User: The target is PTS sugar transporter subunit IIB, from the Terrabacteria group.

Target sequence: MKRIIVACQGAVATSTIVKSKLKNFLDENGLEGQYEIVQCKVSEAQAKSRNADLCLETTQIVGEFFCPTYSAVPFLTKRGLPELKEKILEALK

Starting nanobody, numbered sequentially along the chain: QVQLVESGGALVQPGGSLRLSCAASGFTARDYLSRWYRQAPGKEREWVAGMNKNGNLISYEDSVKGRFTISRDDARNTVYLQMNSLKPEDTAVYYCNVVAHRNYWGQGTQVTVSS

Structure prediction before any mutation:
Amino acid sequence: MKRIIVACQGAVATSTIVKSKLKNFLDENGLEGQYEIVQCKVSEAQAKSRNADLCLETTQIVGEFFCPTYSAVPFLTKRGLPELKEKILEALK
Amino acid sequence: QVQLVESGGALVQPGGSLRLSCAASGFTARDYLSRWYRQAPGKEREWVAGMNKNGNLISYEDSVKGRFTISRDDARNTVYLQMNSLKPEDTAVYYCNVVAHRNYWGQGTQVTVSS
């Protein structure tokens, strides 16, 4: 079971959109039923990353955590999305 | 090209100490974060300690805090776990995890704490 964090600075709507897009992407890539997505605030994400496989922040510039961490902005803007998708799949191998 | 080799696992008595090593061959110094996990028989693998790329952010699982210390030697690309005041509950296979562009896992090293 892979643990994935989606962290936001306060805009729950944005992290919910990212979670939905991430779920669709992972299910299309054969990971349905093999992951768990936890939404939280950025202030909580560092502690949760200690036992996570991936963290996506909804901000352009992301903090340093205890797991692979990337900006989820490409899910919203489409710019750099293929590169982000590749990083996500690599982190979850 | 890349390789993780754990060592240092042994049988020790309660109250003893061990230092685990994880040689991270093929990685660029300070360009990876590192974590230690452990797995006891019949249990889930659990996180023990973690260190970020810069080495300035370190965290421990509550039951090992104050007894275990994660550290890193950048010149040797080696991550350490110093384990003091060992208890029977610490018995497990300990795994080194290095995160660069993806997760890399070592083969594990057995630590047994028994009288």

Reply: All structures and outcomes here are a model's predictions, plausible but not measured.

User: The first trial pairs N54Y in the binder's CDR2 with N103W in CDR3. N54 has no steady contact, and N103 grazes the target's D53, P68 and A91. With both introduced, is binding predicted to drop?

Reply: Yes, it is predicted to drop, and the model cannot place the binder reliably. Either aromatic ring could be too bulky, but the pairing hides which.

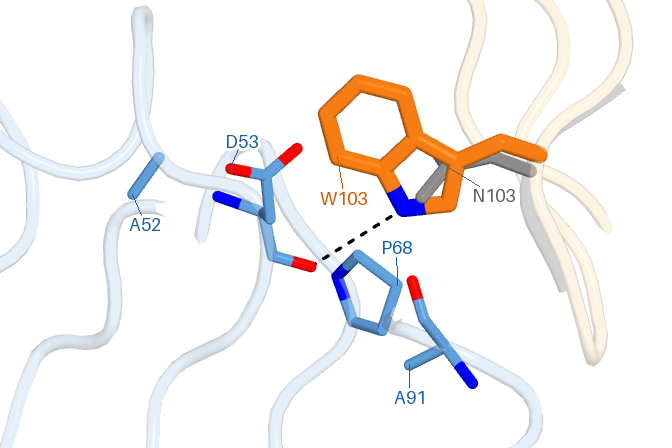
N103W beside the target's D53, P68 and A91, with the old side chain gray, the new one orange and target residues blue. Here and below, any dashes link polar atoms that lie close in one sampled model; the text follows the consensus of the predictions, so the two can differ.

User: R102 in CDR3 rests against the target's E90, near the similarly charged K93. Categorise R102K: affinity-enhancing, affinity-reducing or affinity-neutral.

Reply: Roughly affinity-neutral, by prediction. Lysine still lies against E90, and one long, positive side chain probably stands in for another. The starting design remains the incumbent.

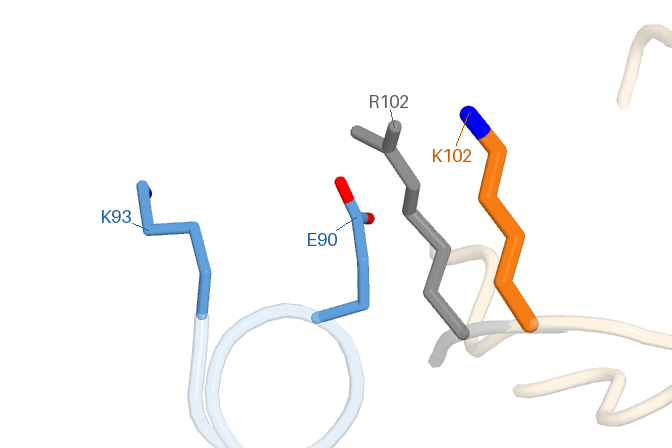
R102K with the target's E90 and K93.

User: L57 in CDR2 nestles against the target's Q46 and F66. Does L57Q, together with R102K, loosen the predicted hold?

Reply: Yes, the modelled hold is reduced, and the pose becomes uncertain. Since R102K alone is neutral, suspicion falls on glutamine, whose polar amide is a poor partner for the F66 ring.

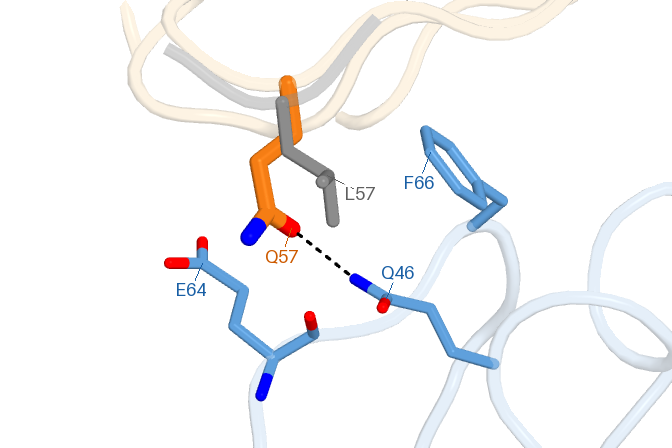
L57Q with the target's Q46, E64 and F66.

User: R35 in CDR1 hydrogen-bonds to the target's backbone at A52 and F66. Is the R35H variant a poorer binder than the incumbent?

Reply: Yes, it is computed to be poorer, with no dependable pose. Histidine probably lacks the reach and the spread of donors that let arginine bridge backbone carbonyls.

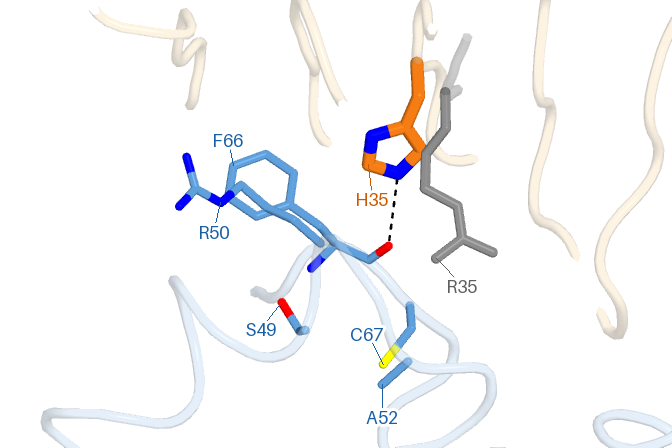
R35H with the target's R50, A52 and F66.

User: Assume N103H replaces the asparagine that skims the target's D53, P68 and A91. Is binding predicted to drop?

Reply: No, it's predicted to rise, and this becomes the incumbent. H103 leans on D53 and hydrogen-bonds to its backbone. The compact, polar ring seems to close a gap that asparagine leaves open.

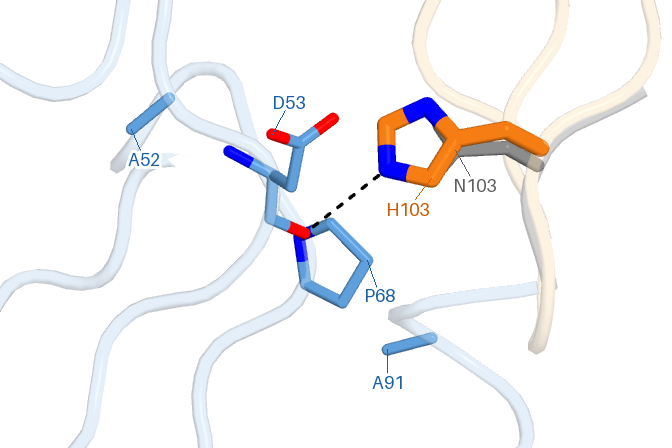
N103H with the target's D53, P68 and A91.

User: In this incumbent, L57 touches the target's Q46, E64 and F66. How would you categorise L57F?

Reply: Affinity-reducing in the model. Phenylalanine keeps those partners, but the hydrogen bond to the target's R50 backbone passes from the binder's W47 to its Y37, and the binder's S59 stops pressing on R50. The larger ring may nudge the interface out of its best fit.

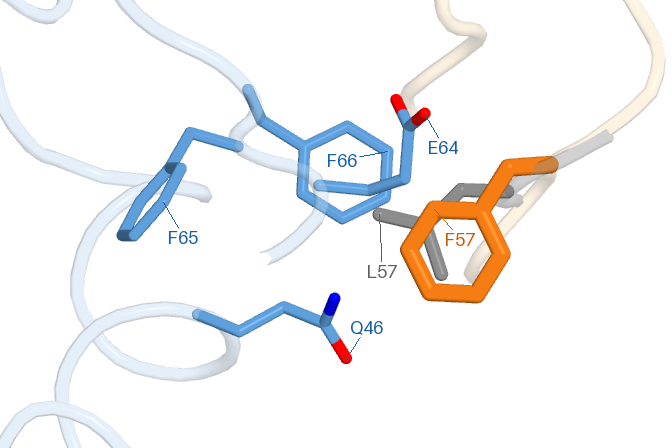
L57F with the target's Q46, E64 and F66.

User: Does L57R, at that same leucine, weaken the hold?

Reply: Yes, the predicted hold is far weaker, with no trustworthy pose. Although the target's E64 offers an opposite charge, covering F66 with a compact hydrocarbon appears to matter more.

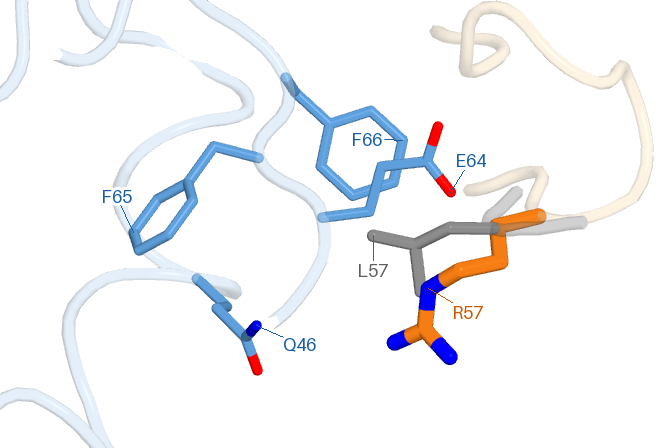
L57R with the target's Q46, E64 and F66.

User: Is L57T, with a smaller residue there, a poorer binder than the incumbent?

Reply: Yes, a much poorer one by prediction, and its placement is unresolved. Threonine is probably too short and polar to cover the target's F66.

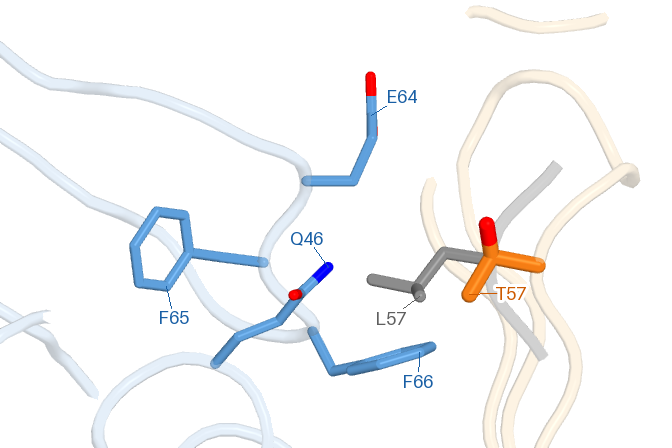
L57T with the target's Q46, E64 and F66.

User: L33 in CDR1 sits against the target's F66 and C67. S59 in CDR2 touches its R50 and F66, hydrogen-bonding to R50. Assume L33A and S59V are introduced. Is binding predicted to drop?

Reply: Yes, steeply, and no convincing pose emerges. Alanine gives up hydrophobic surface and valine gives up a hydroxyl, so either could be responsible.

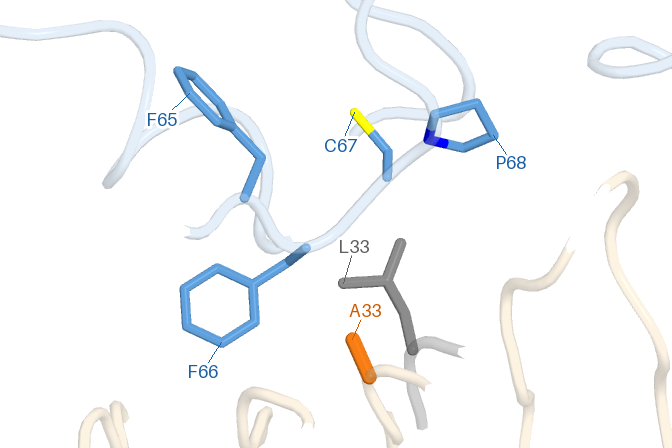
L33A with the target's F66, C67 and P68.

User: A100 in CDR3 only brushes the target's P68. Which category does A100G fall into?

Reply: It is predicted to reduce affinity. Glycine brushes P68 too, so the contacts don't explain the loss; a floppier loop is one possibility.

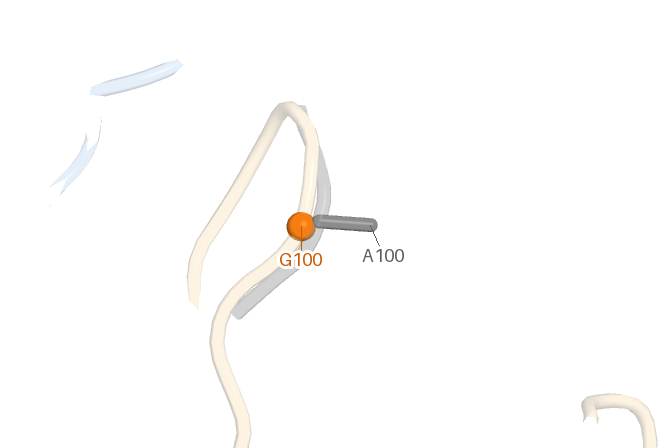
A100G, with no target residue close enough to be drawn.

User: R35 now hydrogen-bonds to the target's backbone at R50 and A52. Does R35E reduce the hold?

Reply: Yes, the computed hold falls sharply, and the binder has no settled position. Glutamate cannot donate hydrogen bonds to carbonyls. As with histidine, arginine's long reach is also lost.

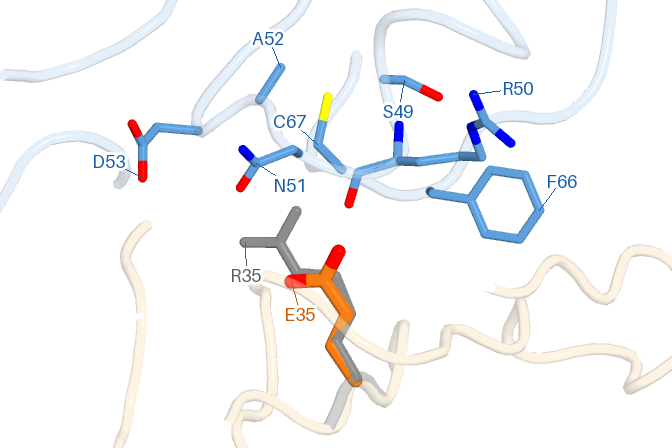
R35E, laid onto the earlier design's pose, with the target's R50, A52 and F66.

User: In CDR2, G50 grazes the target's F66 and N52 hydrogen-bonds to its E64. Is a variant with G50E and N52H a poorer binder?

Reply: Yes, far poorer in the model, without a credible pose. Glutamate may crowd F66, or histidine may fit badly beside E64; this trial cannot separate them.

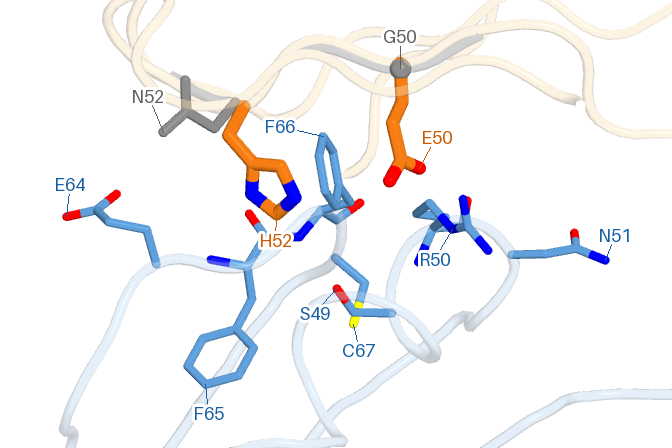
N52H and G50E, laid onto the earlier design's pose, with the target's R50, E64 and F66.

User: I58 in CDR2 makes only glancing contact with the target's F66. With I58L, is binding predicted to drop?

Reply: Yes, by a lot, and the pose is in doubt. So light a contact doesn't account for that. Isoleucine's branching may help shape the strand carrying the binder's L57 and S59.

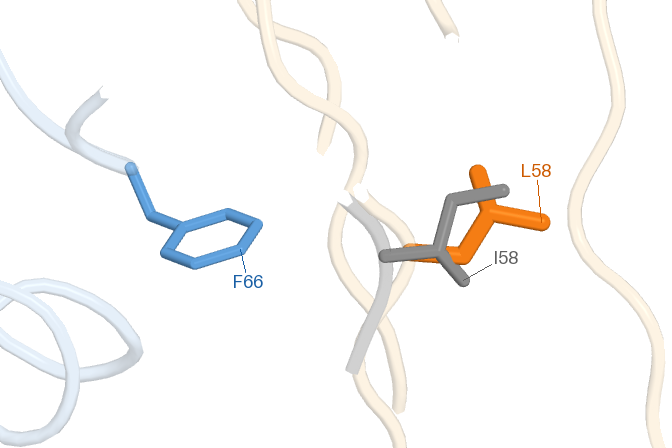
I58L with the target's F66.

User: M51 in CDR2 skims the target's F66, and N52 bonds to its E64. Categorise M51W with N52K.

Reply: Strongly affinity-reducing, as modelled. W51 finds no steady partner, K52 lies against F66, and the binder shifts. Despite new contacts elsewhere, its L33 leaves the target's F66 and C67, and its R35 loses the bond to R50. Added bulk at either position may displace these anchors.

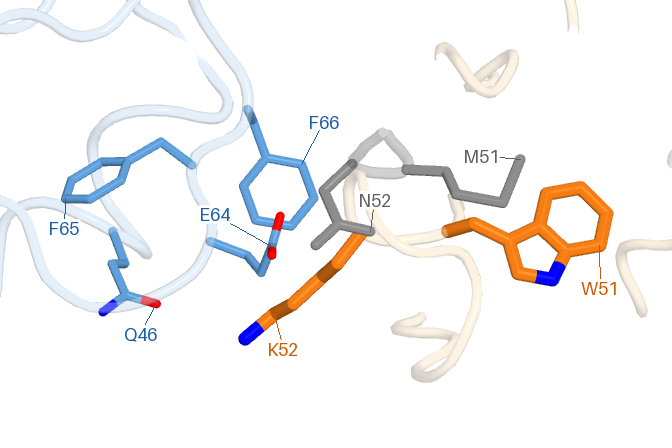
N52K and M51W with the target's E64 and F66.

User: Back at L57, against the target's Q46, E64 and F66, does L57W loosen the hold?

Reply: Yes, the expected hold is much looser, and the model settles on no pose. Tryptophan is hydrophobic but presumably too large for the space.

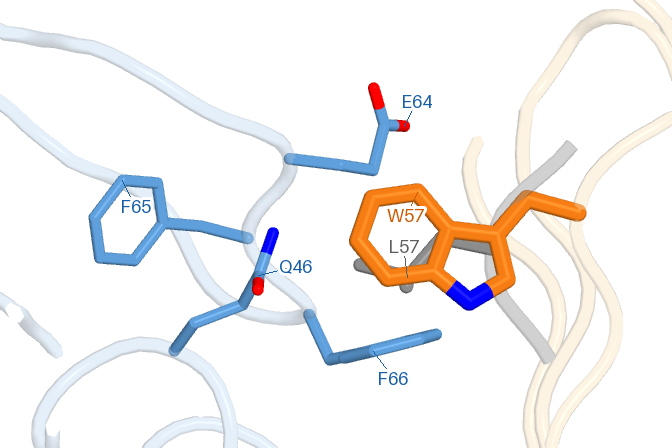
L57W with the target's Q46, E64 and F66.

User: Is L57N, close to that leucine in size, a poorer binder than the incumbent?

Reply: Yes, it is predicted to be far poorer. N57 touches only the target's F66, and the binder's S59 loses that ring. New contacts, including a salt bridge from the binder's E44 to the target's R3, don't compensate. Similar size seems insufficient without leucine's nonpolar character.

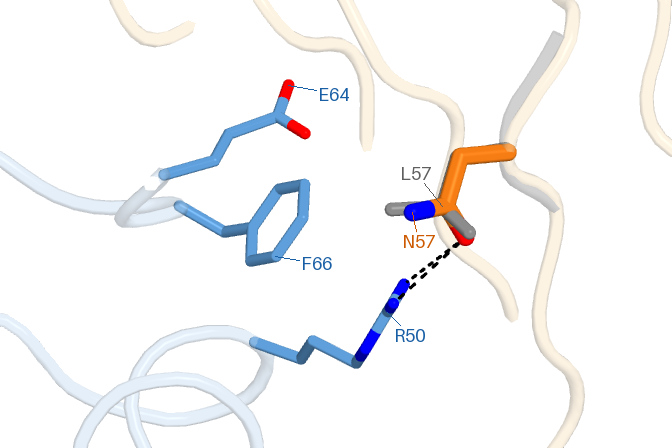
L57N, with the old binder laid onto the new pose, beside the target's R50, E64 and F66.

User: N52 hydrogen-bonds to the target's E64, while H101 in CDR3 grazes its Y70, E90 and A91. Assume N52S and H101R are introduced. Is binding predicted to drop?

Reply: No, it's predicted to rise greatly, and both carry forward in the new incumbent. R101 lies along E90 and forms a salt bridge with it. The binder's S52 and N54 rest against the target's E64, and its H103 reaches A91. The charge pair is an appealing explanation, but the smaller serine may also let CDR2 settle, and neither substitution is tested alone.

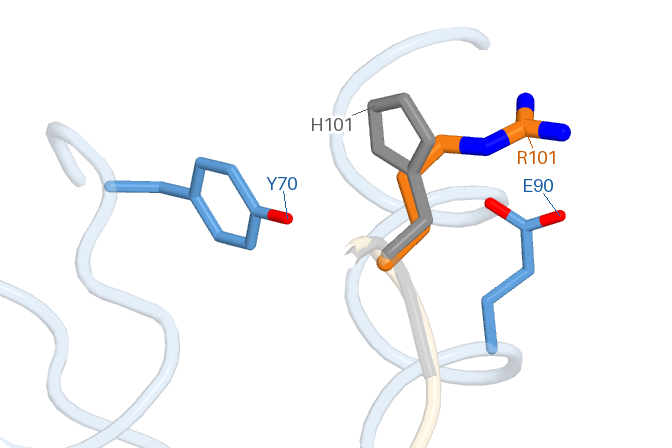
H101R with the target's Y70 and E90.

User: L57 now touches the target's Q46, E64, F65 and F66. How does L57F classify on this background?

Reply: As strongly affinity-reducing, by prediction. Phenylalanine keeps E64 and F66 but loses Q46 and F65, and the binder's N54 comes away from E64. The rigid ring again appears to disturb its neighbours.

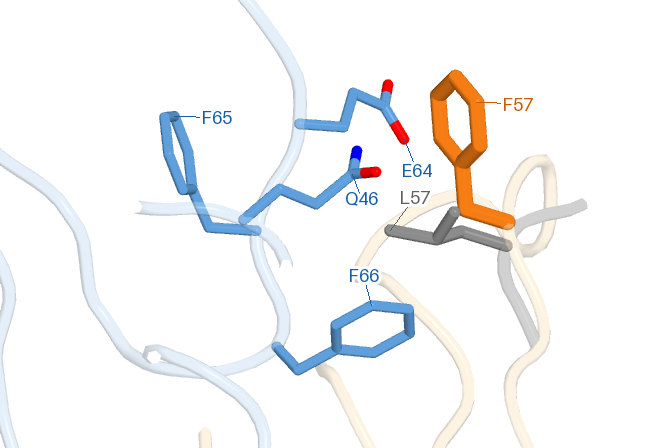
L57F with the target's Q46, E64, F65 and F66.

User: V99 in CDR3 sits against the target's P68. Does V99A reduce the hold?

Reply: No, the modelled hold becomes firmer, making this the incumbent. Alanine still meets P68, the binder's H103 now joins it there, and its R35 rests against the target's F66. Trimming the side chain may let the surfaces draw closer.

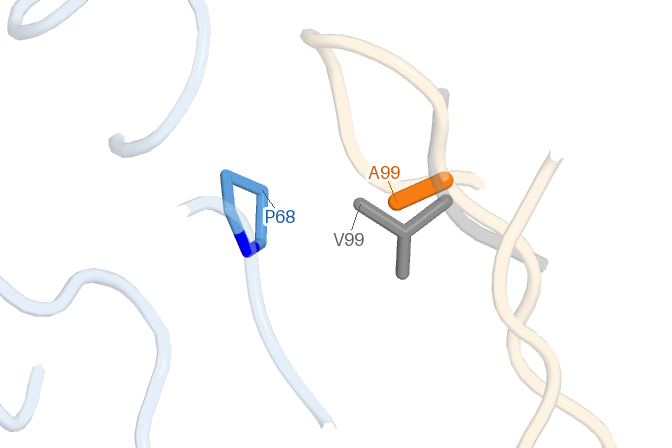
V99A with the target's P68.

User: Which design comes out best overall?

Reply: The one carrying N52S, V99A, H101R and N103H. It is predicted to bind far better than the start, with a confidently modelled interface.

Final sequence: QVQLVESGGALVQPGGSLRLSCAASGFTARDYLSRWYRQAPGKEREWVAGMSKNGNLISYEDSVKGRFTISRDDARNTVYLQMNSLKPEDTAVYYCNVAARRHYWGQGTQVTVSS

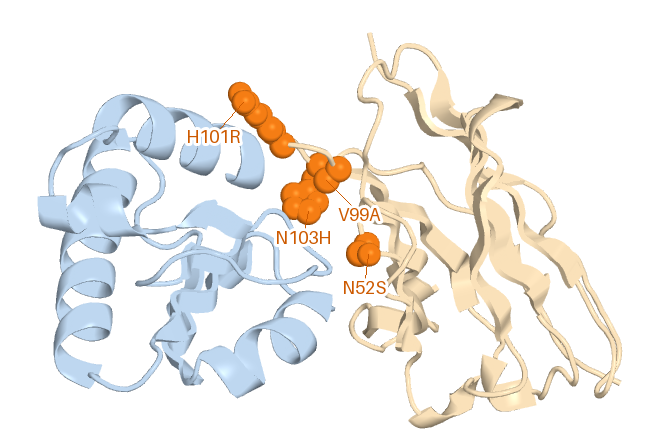
The whole final complex, with the target pale blue, the binder pale orange and the side chains that differ from the start as orange spheres.

User: What does this target want from a binder?

Reply: The predictions favor a close, nonpolar fit around the target's F66, supplied by the binder's L33 and L57. Leucine at 57 beats every larger, polar or charged replacement tried.

They also favor hydrogen bonds to the target's exposed backbone. The binder needs a long donor at 35, where arginine reaches S49, R50, A52 and F66. Its Y37, W47 and S59 add bonds to the target's R50, while its S52 and N54 meet E64.

In CDR3, the preferred combination is a small alanine at 99 against the target's P68, histidine at 103 against D53, and arginine at 101 paired with E90, though the evidence for that arginine is shared with N52S.

The predictions argue against replacing the binder's R35 or L57, against adding bulk in pairs at positions 50 to 52, and against assuming that lightly touching residues such as I58 and A100 are free to change.